# Reading a nanobody interface with a Kurthia alkylhydroperoxidase

Target, an alkylhydroperoxidase from Kurthia (possibly one domain of it): MTPFQQLLSFDLTVQSLWGKMSEVLEKDNHLSADLKEEVRKTLAQENGCLYCKAKGKPNPRLYDEKMAVCTGYAEAFLKSKGQTPLAVTEVLNDYLTKEEKDELLAFICFITASQYLGALHQLQPIISK

Starting binder, a 121-residue nanobody: QVQLQESGGGLVQPGGSLRLSCAASGRTFSRGTMSWFRQAPGKEREFVAVAFWVLDKTFYADSVQGRFTVSRDDAKNTVYLQMNSLKPEDTAVYYCAILVRPPGKPTYKYWGQGTQVTVSS

Structure prediction before any mutation:
């Protein structure tokens, strides 16, 4: 059981469903798992969960145009706290299908909820001494 | 109708610099996105950089990161690619491109004519 999973021990049904949602959203689908991991790392830089942030930094050196637009959108989401200007959202429409955009938005929201949970609990990375 | 014209290519020695220009007519760059691509002989076109002006972000291919910089001049409706520390591997025809989204049709990439960059001693 991961330190994050332990935060959901107040209800084993919630813990199980949260975990299954994470597995489903993190797999290859309309968007690749690699792309979504870069989005997760981007969000983790600013959402306040030190445990989440410690799992890795974004690696822009590996980006193609689609990864660049999706991670750039995630940065705009962080700055606007979800009130993303229309012009920014329309950039997504230039690079993504409707299904890819819908998946990206759902993924961003789910990951943000998870990272906020870790932040609210002050979940710390495992520090080896 | 959109037209893109690249310029600024030429012959340069390894370690040298060039600045490419992409001038647009019929559309402004101020709100759009813009990409640079290149194509070496016998190879497919490869991504070099993309600027998302609305996001205030520019992303670069790994092979050019730290050496190339994208900028713009809105008054001239022109985008630039500053290329420093040039290597023979940078030899290619360089293209600028924009995305065009016609009403009720799929988005497509519109390409300029290209400008040749040759890095050779």
């Amino acid at each position: 059981m991961t330190p994050f999973q332990q935060l959901l021990s107040f209800d084993l049904t919630v813990q199980s469903l949260w975990g299954k949602m994470s597995e489903v959203l993190e797999k290859d689908n309309h968007l690749s798992a690699d792309l979504k991991e870069e989005v997760r790392k981007t969000l983790a830089q600013e959402n306040g969960c030190l445990y989440c942030k410690a799992k890795g930094k974004p690696n822009p050196r590996l980006y193609d145009e689609k990864m660049a637009v999706c991670t750039g959108y995630a940065e705009a989401f962080l700055k606007s706290k979800g009130q993303t200007p229309l012009a920014v959202t329309e950039v997504l429409n230039d690079y993504l299908t409707k299904e890819e955009k819908d998946e990206l938005l759902a993924f961003i929201c789910f990951i943000t909820a998870s990272q906020y949970l870790g932040a609210l609990h002050q979940l710390q990375p495992i520090i080896s001494k | 109708q959109v037209q893109l014209q690249e310029s600024g290519g030429g012959l340069v020695q390894p370690g040298g610099s060039l600045r490419l220009s992409c001038a647009a007519s019929g559309r402004t760059f101020s709100r759009g996105t813009m990409s640079w691509f290149r194509q070496a002989p016998g190879k497919e076109r490869e991504f070099v950089a993309v600027a998302f002006w609305v996001l205030d972000k520019t992303f670069y291919a790994d092979s050019v990161q730290g050496r190339f910089t994208v900028s713009r001049d809105d008054a001239k409706n022109t985008v630039y690619l500053q290329m420093n520390s040039l290597k023979p591997e940078d030899t290619a025809v360089y293209y600028c491109a924009i995305l065009v989204r016609p009403p009720g049709k799929p988005t497509y990439k519109y390409w300029g004519q290209g400008t040749q960059v040759t890095v050779s001693s």

The site is mostly helical. The target's Ala68, Val69, Gly72, Ala87, Val88, Val91 and Tyr95 offer a largely nonpolar surface, accompanied by its charged Arg61, Glu65, Glu75 and Asp94. The nanobody meets it with all three binding loops (CDR1 to CDR3) and part of its framework.

Every structure and binding outcome here is a computer prediction, not a measurement. All swaps are made in the nanobody, and numbering runs sequentially along each chain rather than by an antibody scheme.

## Mutant 1

What happens when CDR2 takes two swaps, Phe52 to Tyr and Val54 to Arg?

Result: Predicted affinity falls sharply, and the starting design stays. Phe52 originally lies against the target's Ala68, Val69, Val91 and Tyr95, and Val54 against its Ala87 and Val88. The mutant has no reliably modelled placement. A long, charged arginine may suit this nonpolar patch poorly, but the swaps are not separated here.

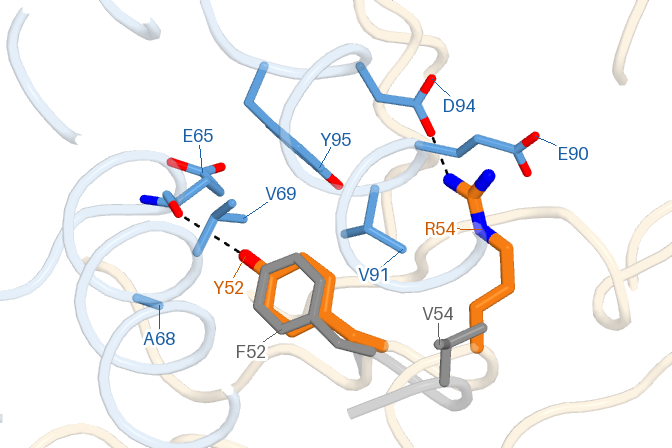
Phe52 to Tyr and Val54 to Arg near the target's Val69, Val91 and Tyr95, with old side chains gray, new ones orange and target residues blue. Dashes in these pictures mark polar contacts in a single prediction; the text follows the consensus of the predictions, so the two can differ.

## Mutant 2

How do Leu55 to Ile in CDR2 and Lys109 to Arg in CDR3 fare?

Result: The pair is computed to be favorable, giving a new best design so far. Ile55 keeps leucine's contact with the target's Gly72 but not Val88, and Arg109 preserves the salt bridge to its Glu65. The binder's Phe52 trades the target's Ala68 and Tyr95 for Gly72 and Val88. This repacking may help, though neither swap can claim the credit alone.

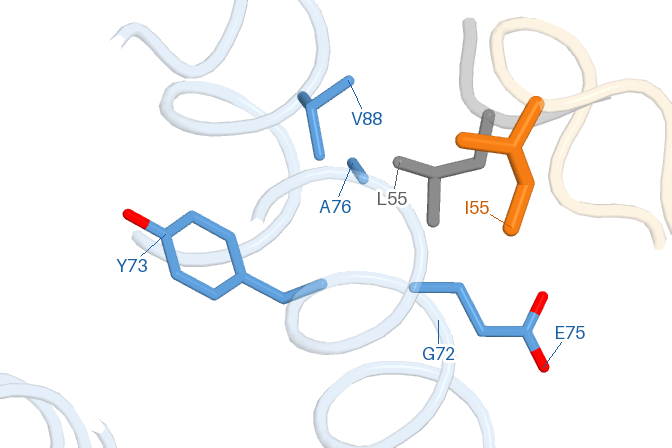
Leu55 to Ile beside the target's Gly72 and Val88.

## Mutant 3

What does one added methyl group do, with Gly32 to Ala in CDR1?

Result: This mutant is expected to be a much weaker binder and is dropped. Gly32 only grazes the target's Val91, yet with alanine the docking becomes uncertain. So light a contact does not explain the loss; the loop may need glycine's small size or backbone freedom.

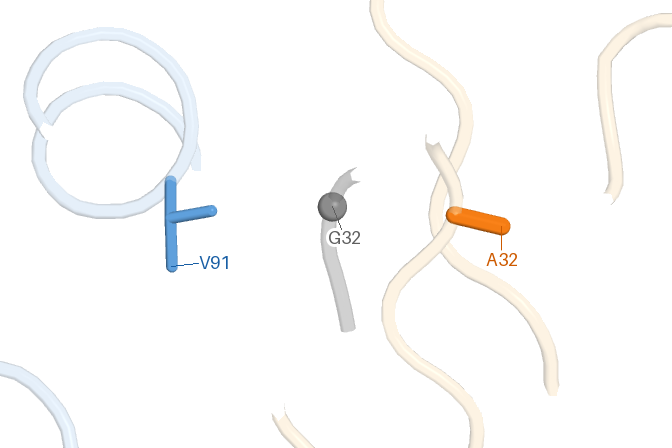
Gly32 to Ala beside the target's Val91.

## Mutant 4

What follows from Arg101 to Gln in CDR3?

Result: Predicted affinity drops steeply, so Arg101 stays. It hydrogen-bonds to the backbone of the target's Asn93, whereas the mutant finds no convincing position. Glutamine can also donate hydrogen bonds, but it may lack the reach and positive charge suited to this acidic neighborhood.

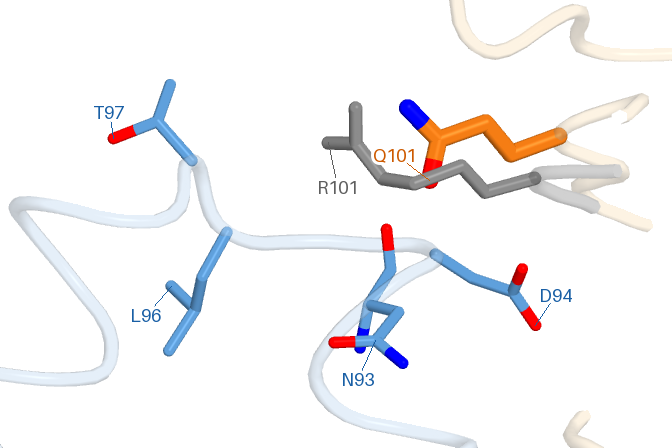
Arg101 to Gln near the target's Asn93 and Asp94.

## Mutant 5

How does the binder respond to Thr33 to Leu and Ser35 to Ala in CDR1, plus Ile55 to Tyr in CDR2?

Result: The combination is computed to be highly unfavorable and is set aside. Thr33 rests on the target's Val91 and hydrogen-bonds to its Tyr95, Ser35 hydrogen-bonds to its Glu65, and Ile55 covers its Gly72. The mutant's placement is unreliable. Losing the hydroxyls or crowding position 55 could each be responsible.

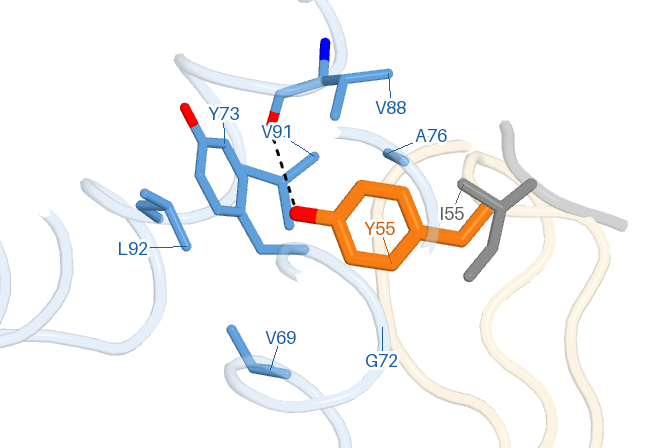
Ile55 to Tyr near the target's Gly72, Tyr73 and Val88.

## Mutant 6

What about a swap in each loop: Thr33 to Glu, Val50 to Tyr and Leu99 to Asn?

Result: A far weaker binder is expected, and none of the swaps is kept. Thr33 and Leu99 both meet the target's Tyr95, while Val50 touches its Glu65. No dependable complex emerges for the mutant. Added negative charge near an acidic surface, extra bulk and lost hydrophobic packing are all plausible causes.

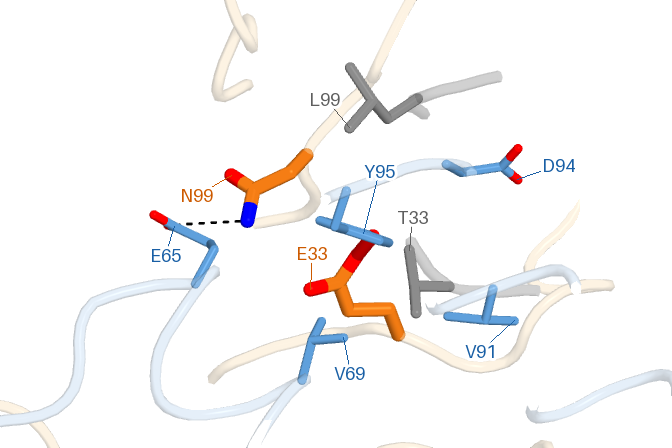
Thr33 to Glu and Leu99 to Asn near the target's Val91, Asp94 and Tyr95.

## Mutant 7

Where does Ser35 to Glu in CDR1 lead, together with Ile55 to Leu and Phe59 to Tyr in CDR2?

Result: Predicted affinity falls a long way, leaving the best design so far unchanged. Ser35 bonds to the target's Glu65, Ile55 touches its Gly72, and Phe59 lies on its Tyr63 and Ala68. The mutant cannot be placed with confidence. Leu55 merely restores the starting residue, and repulsion between Glu35 and the target's Glu65 is a likely, though unisolated, cause.

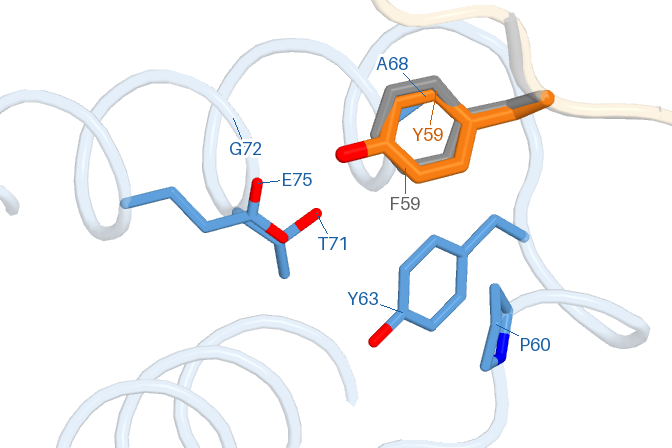
Phe59 to Tyr near the target's Tyr63 and Ala68, with the mutant laid onto the earlier design's pose.

## Mutant 8

What is the effect of Val50 to Ile in CDR2?

Result: Predicted affinity rises, and this becomes the best design so far. Ile50 keeps valine's contact with the target's Glu65 and also reaches its Tyr95. One extra carbon probably fills a small gap while preserving the branched shape.

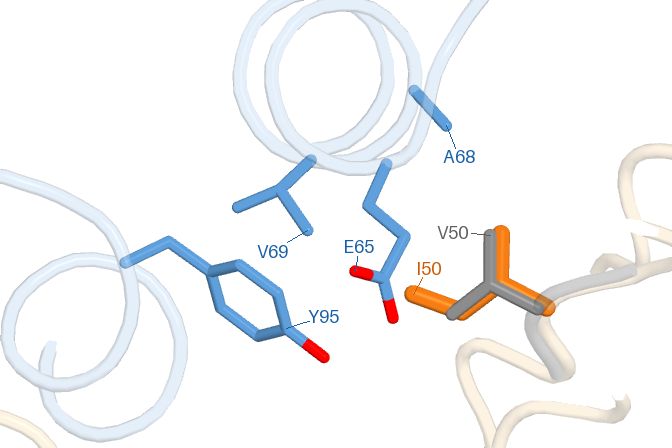
Val50 to Ile near the target's Glu65 and Tyr95.

## Mutant 9

How does Gly32 to Ala behave alongside Leu99 to Met in CDR3?

Result: The pair is computed to be strongly unfavorable and is discarded. The nanobody docks differently: position 32 loses its light touch on the target's Val91, and position 99 moves from the target's Tyr95 to Asp64. Ala32 was already damaging alone, so this says little about methionine.

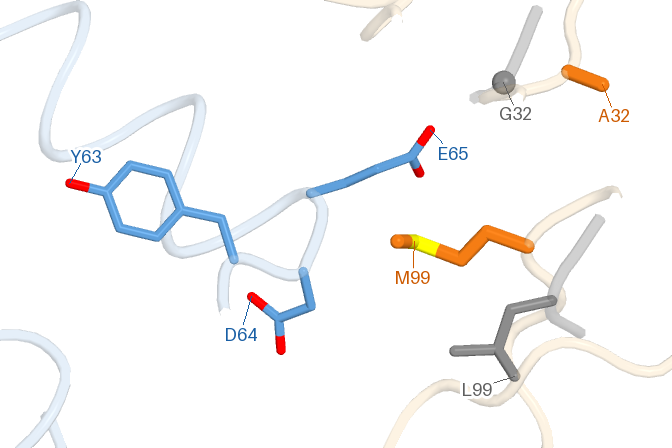
Leu99 to Met and Gly32 to Ala, with the target's Tyr63, Asp64 and Glu65 and the old binder laid onto the new pose.

## Mutant 10

What comes of Val54 to Pro in CDR2, with Leu99 to Met and Thr107 to Ala in CDR3?

Result: The mutant is expected to be a stronger binder, and all three swaps enter the best design so far. Pro54 adds the target's Val91 to valine's partners, Ala87 and Val88. Met99 reaches the target's Asp94 as well as Tyr95, and Ala107 settles against Asp94, which threonine only brushed.

The binder's Arg101 now forms a salt bridge with that aspartate, giving up its packing there and a hydrogen bond to the target's Leu96 backbone. Closer packing and charge pairing may both contribute, but no swap is isolated.

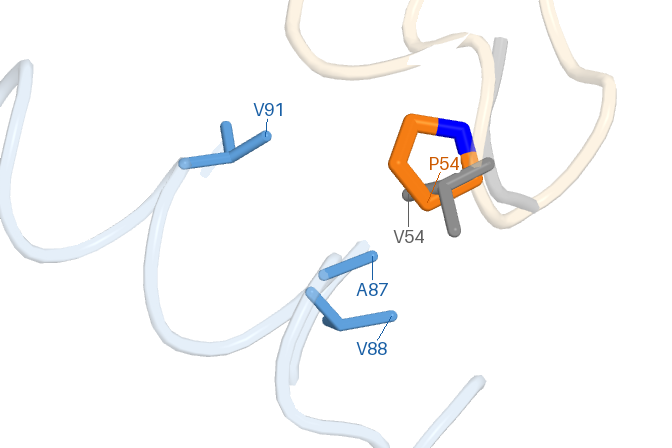
Val54 to Pro beside the target's Ala87, Val88 and Val91.

## Mutant 11

How does the design fare with Arg101 to Met in CDR3?

Result: Predicted affinity falls, and arginine is retained. Met101 still lies against the target's Asn93 but cannot make arginine's salt bridges to its Glu90 and Asp94. Together with the glutamine mutant, this suggests that the positive charge matters.

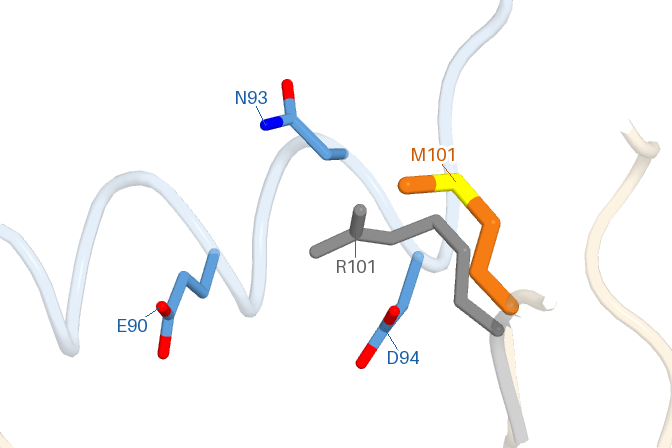
Arg101 to Met near the target's Glu90, Asn93 and Asp94.

## Mutant 12

What do Arg31 to Met and Gly32 to Arg in CDR1 do, combined with Ile55 to Val in CDR2?

Result: The set is computed to be very unfavorable and is left behind. Position 31 loses a faint contact with the target's Ala87, and position 55, which by now touches the target's Gly72 and Val88, keeps only Val88. Arg32 goes beyond glycine, packing against the target's Glu90 and Val91 and forming a salt bridge with Asp94. The binder's Phe47 also gains the target's Asp64. New contacts evidently need not offset other costs, perhaps including strain from replacing glycine.

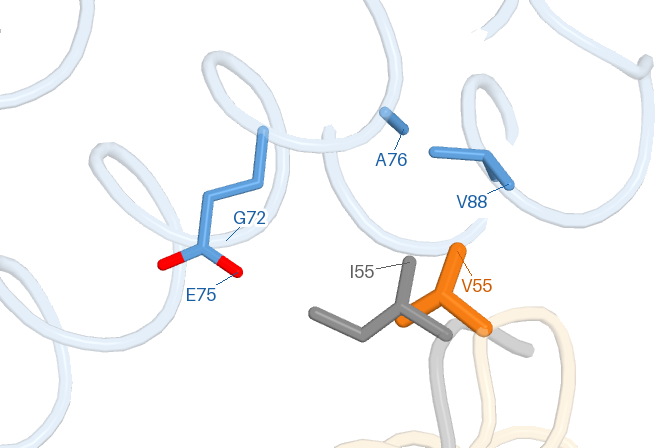
Ile55 to Val near the target's Gly72 and Val88.

## Mutant 13

What does Phe52 to Tyr in CDR2 do on its own?

Result: Predicted affinity is essentially unchanged, so Phe52 stays. Tyr52 keeps the target's Val69, Gly72 and Val91 but loses Val88. Elsewhere, the binder's Ile50 loses the target's Tyr95, while its Phe59 and Gln65 gain the target's Pro60 and Arg61, respectively. This tolerance points toward Arg54 as the problem in mutant 1, although the surrounding design has since changed.

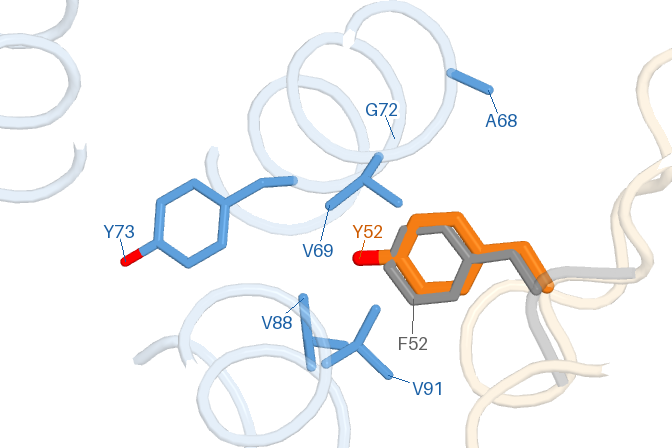
Phe52 to Tyr among the target's Val69, Gly72, Val88 and Val91.

## Mutant 14

And what of Phe52 to Lys?

Result: Much weaker binding is expected, and the swap is rejected. Phenylalanine spans the target's Val69, Gly72, Val88 and Val91, whereas the lysine mutant has no trustworthy fit. It probably loses the ring's broad packing surface and pays to bury a charge.

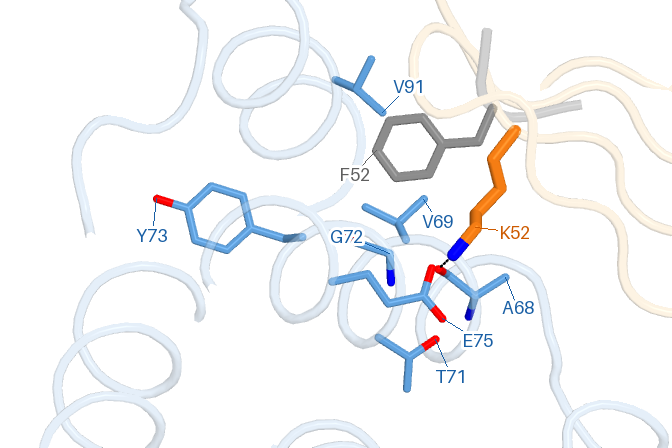
Phe52 to Lys near the target's Val69, Gly72 and Val91.

## Mutant 15

How does Ile55 to Asn in CDR2 turn out?

Result: The swap is computed to be severely unfavorable, so Ile55 remains. Isoleucine covers the target's Gly72 and Val88; with asparagine, the complex is poorly defined. An amide likely gains too little on this nonpolar surface to repay shedding its water.

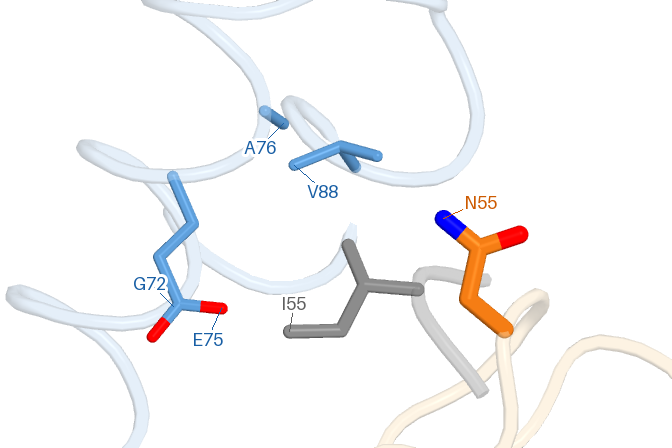
Ile55 to Asn near the target's Gly72 and Val88, with the mutant laid onto the earlier design's pose.

## Mutant 16

What happens with a longer amide, Ile55 to Gln?

Result: Predicted affinity again falls sharply, and isoleucine stays. No reliable arrangement replaces its packing against the target's Gly72 and Val88. Since both amides fare poorly, polarity seems a likelier problem than length.

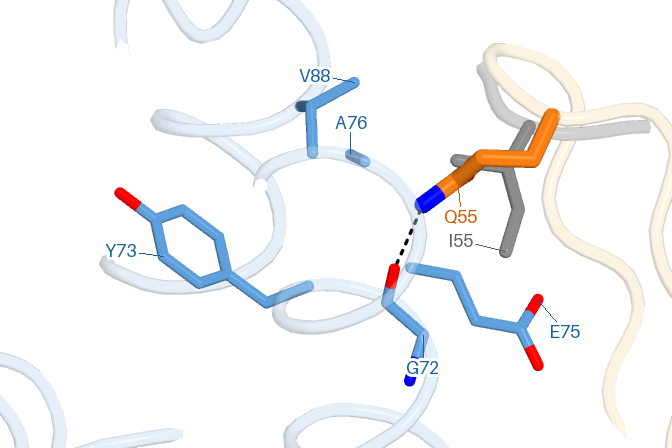
Ile55 to Gln near the target's Gly72 and Val88.

## Mutant 17

What do Gly32 to Ala, Phe52 to Ile and Lys105 to Arg, one in each loop, do together?

Result: The mutant is expected to be a far weaker binder and is not kept. Ala32 loses glycine's light contact with the target's Val91. Ile52 reaches only the target's Ala68 and Val69, giving up Gly72, Val88 and Val91. Position 105 has no lasting contact either way. The binder's Thr33 and Pro54 also lose Val91, and Thr33 its hydrogen bond to the target's Tyr95. With Ala32 present, the ring's removal cannot be judged separately.

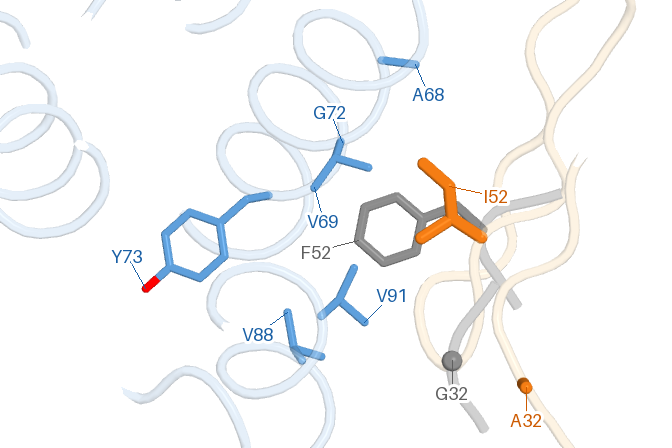
Phe52 to Ile and Gly32 to Ala near the target's Ala68, Val69 and Val91.

## Mutant 18

How do Gly32 to Lys in CDR1 and Ile50 to Trp in CDR2 play out?

Result: The pair is computed to be deeply unfavorable and is dropped. The nanobody adopts another orientation. Position 32 leaves the target's Val91 for a salt bridge with Glu65. Position 50 leaves the target's Glu65 and Tyr95 for Pro60, Tyr63 and Ala68, hydrogen-bonding to the Tyr63 backbone. Either larger side chain may be incompatible with the earlier fit.

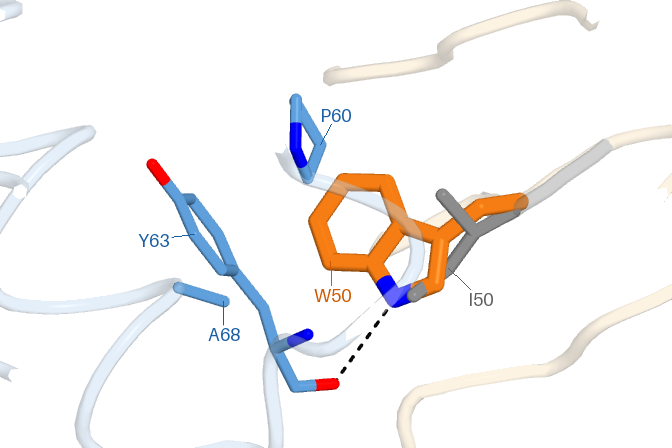
Ile50 to Trp with the target's Pro60, Tyr63 and Ala68, the old binder laid onto the new pose.

## The final design

The overall best is mutant 10, which carries Val50 to Ile, Val54 to Pro, Leu55 to Ile, Leu99 to Met, Thr107 to Ala and Lys109 to Arg. Its interface is confidently modelled, and its predicted affinity is far above that of the start.

Final sequence: QVQLQESGGGLVQPGGSLRLSCAASGRTFSRGTMSWFRQAPGKEREFVAIAFWPIDKTFYADSVQGRFTVSRDDAKNTVYLQMNSLKPEDTAVYYCAIMVRPPGKPAYRYWGQGTQVTVSS

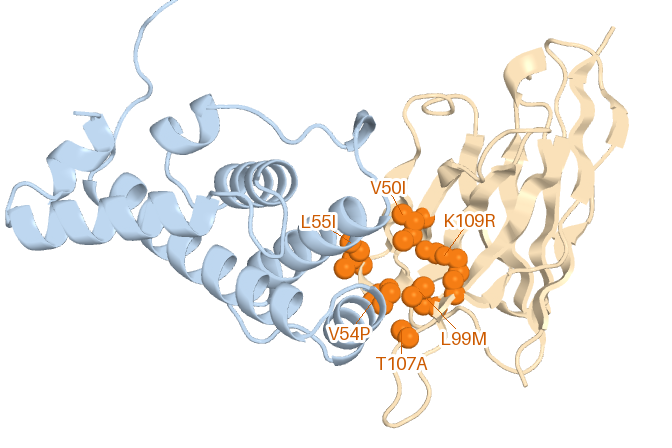
The final complex, with the target pale blue, the binder pale orange and side chains that differ from the start as orange spheres.

## What this target wants

The predictions favor a hydrophobic CDR2 over the target's Val69, Gly72, Ala87, Val88 and Val91: an aromatic ring at binder position 52, a compact residue such as proline at 54, and isoleucine at 55. The target's Tyr95 is well served by the binder's Ile50, Met99 and hydrogen-bonding Thr33, with Ala107 nearby on the target's Asp94.

They also favor complementary polar partners, most clearly the binder's Arg101 for the target's Glu90 and Asp94. The binder's Ser35 and Arg109 meet the target's Glu65, against which the framework's Phe37 and Phe47 also rest. Never swapped, the binder's Lys57 and Asp62 pair with the target's Glu75 and Arg61, while its Phe59, swapped only in combination, covers the target's Tyr63 and Ala68.

The predictions argue against replacing the binder's Gly32, placing lysine at 52 or an amide at 55, and removing the charge at 101. Less certainly, since these swaps came in groups, they discourage large rings at 50, arginine at 54 and acidic side chains at 33 or 35.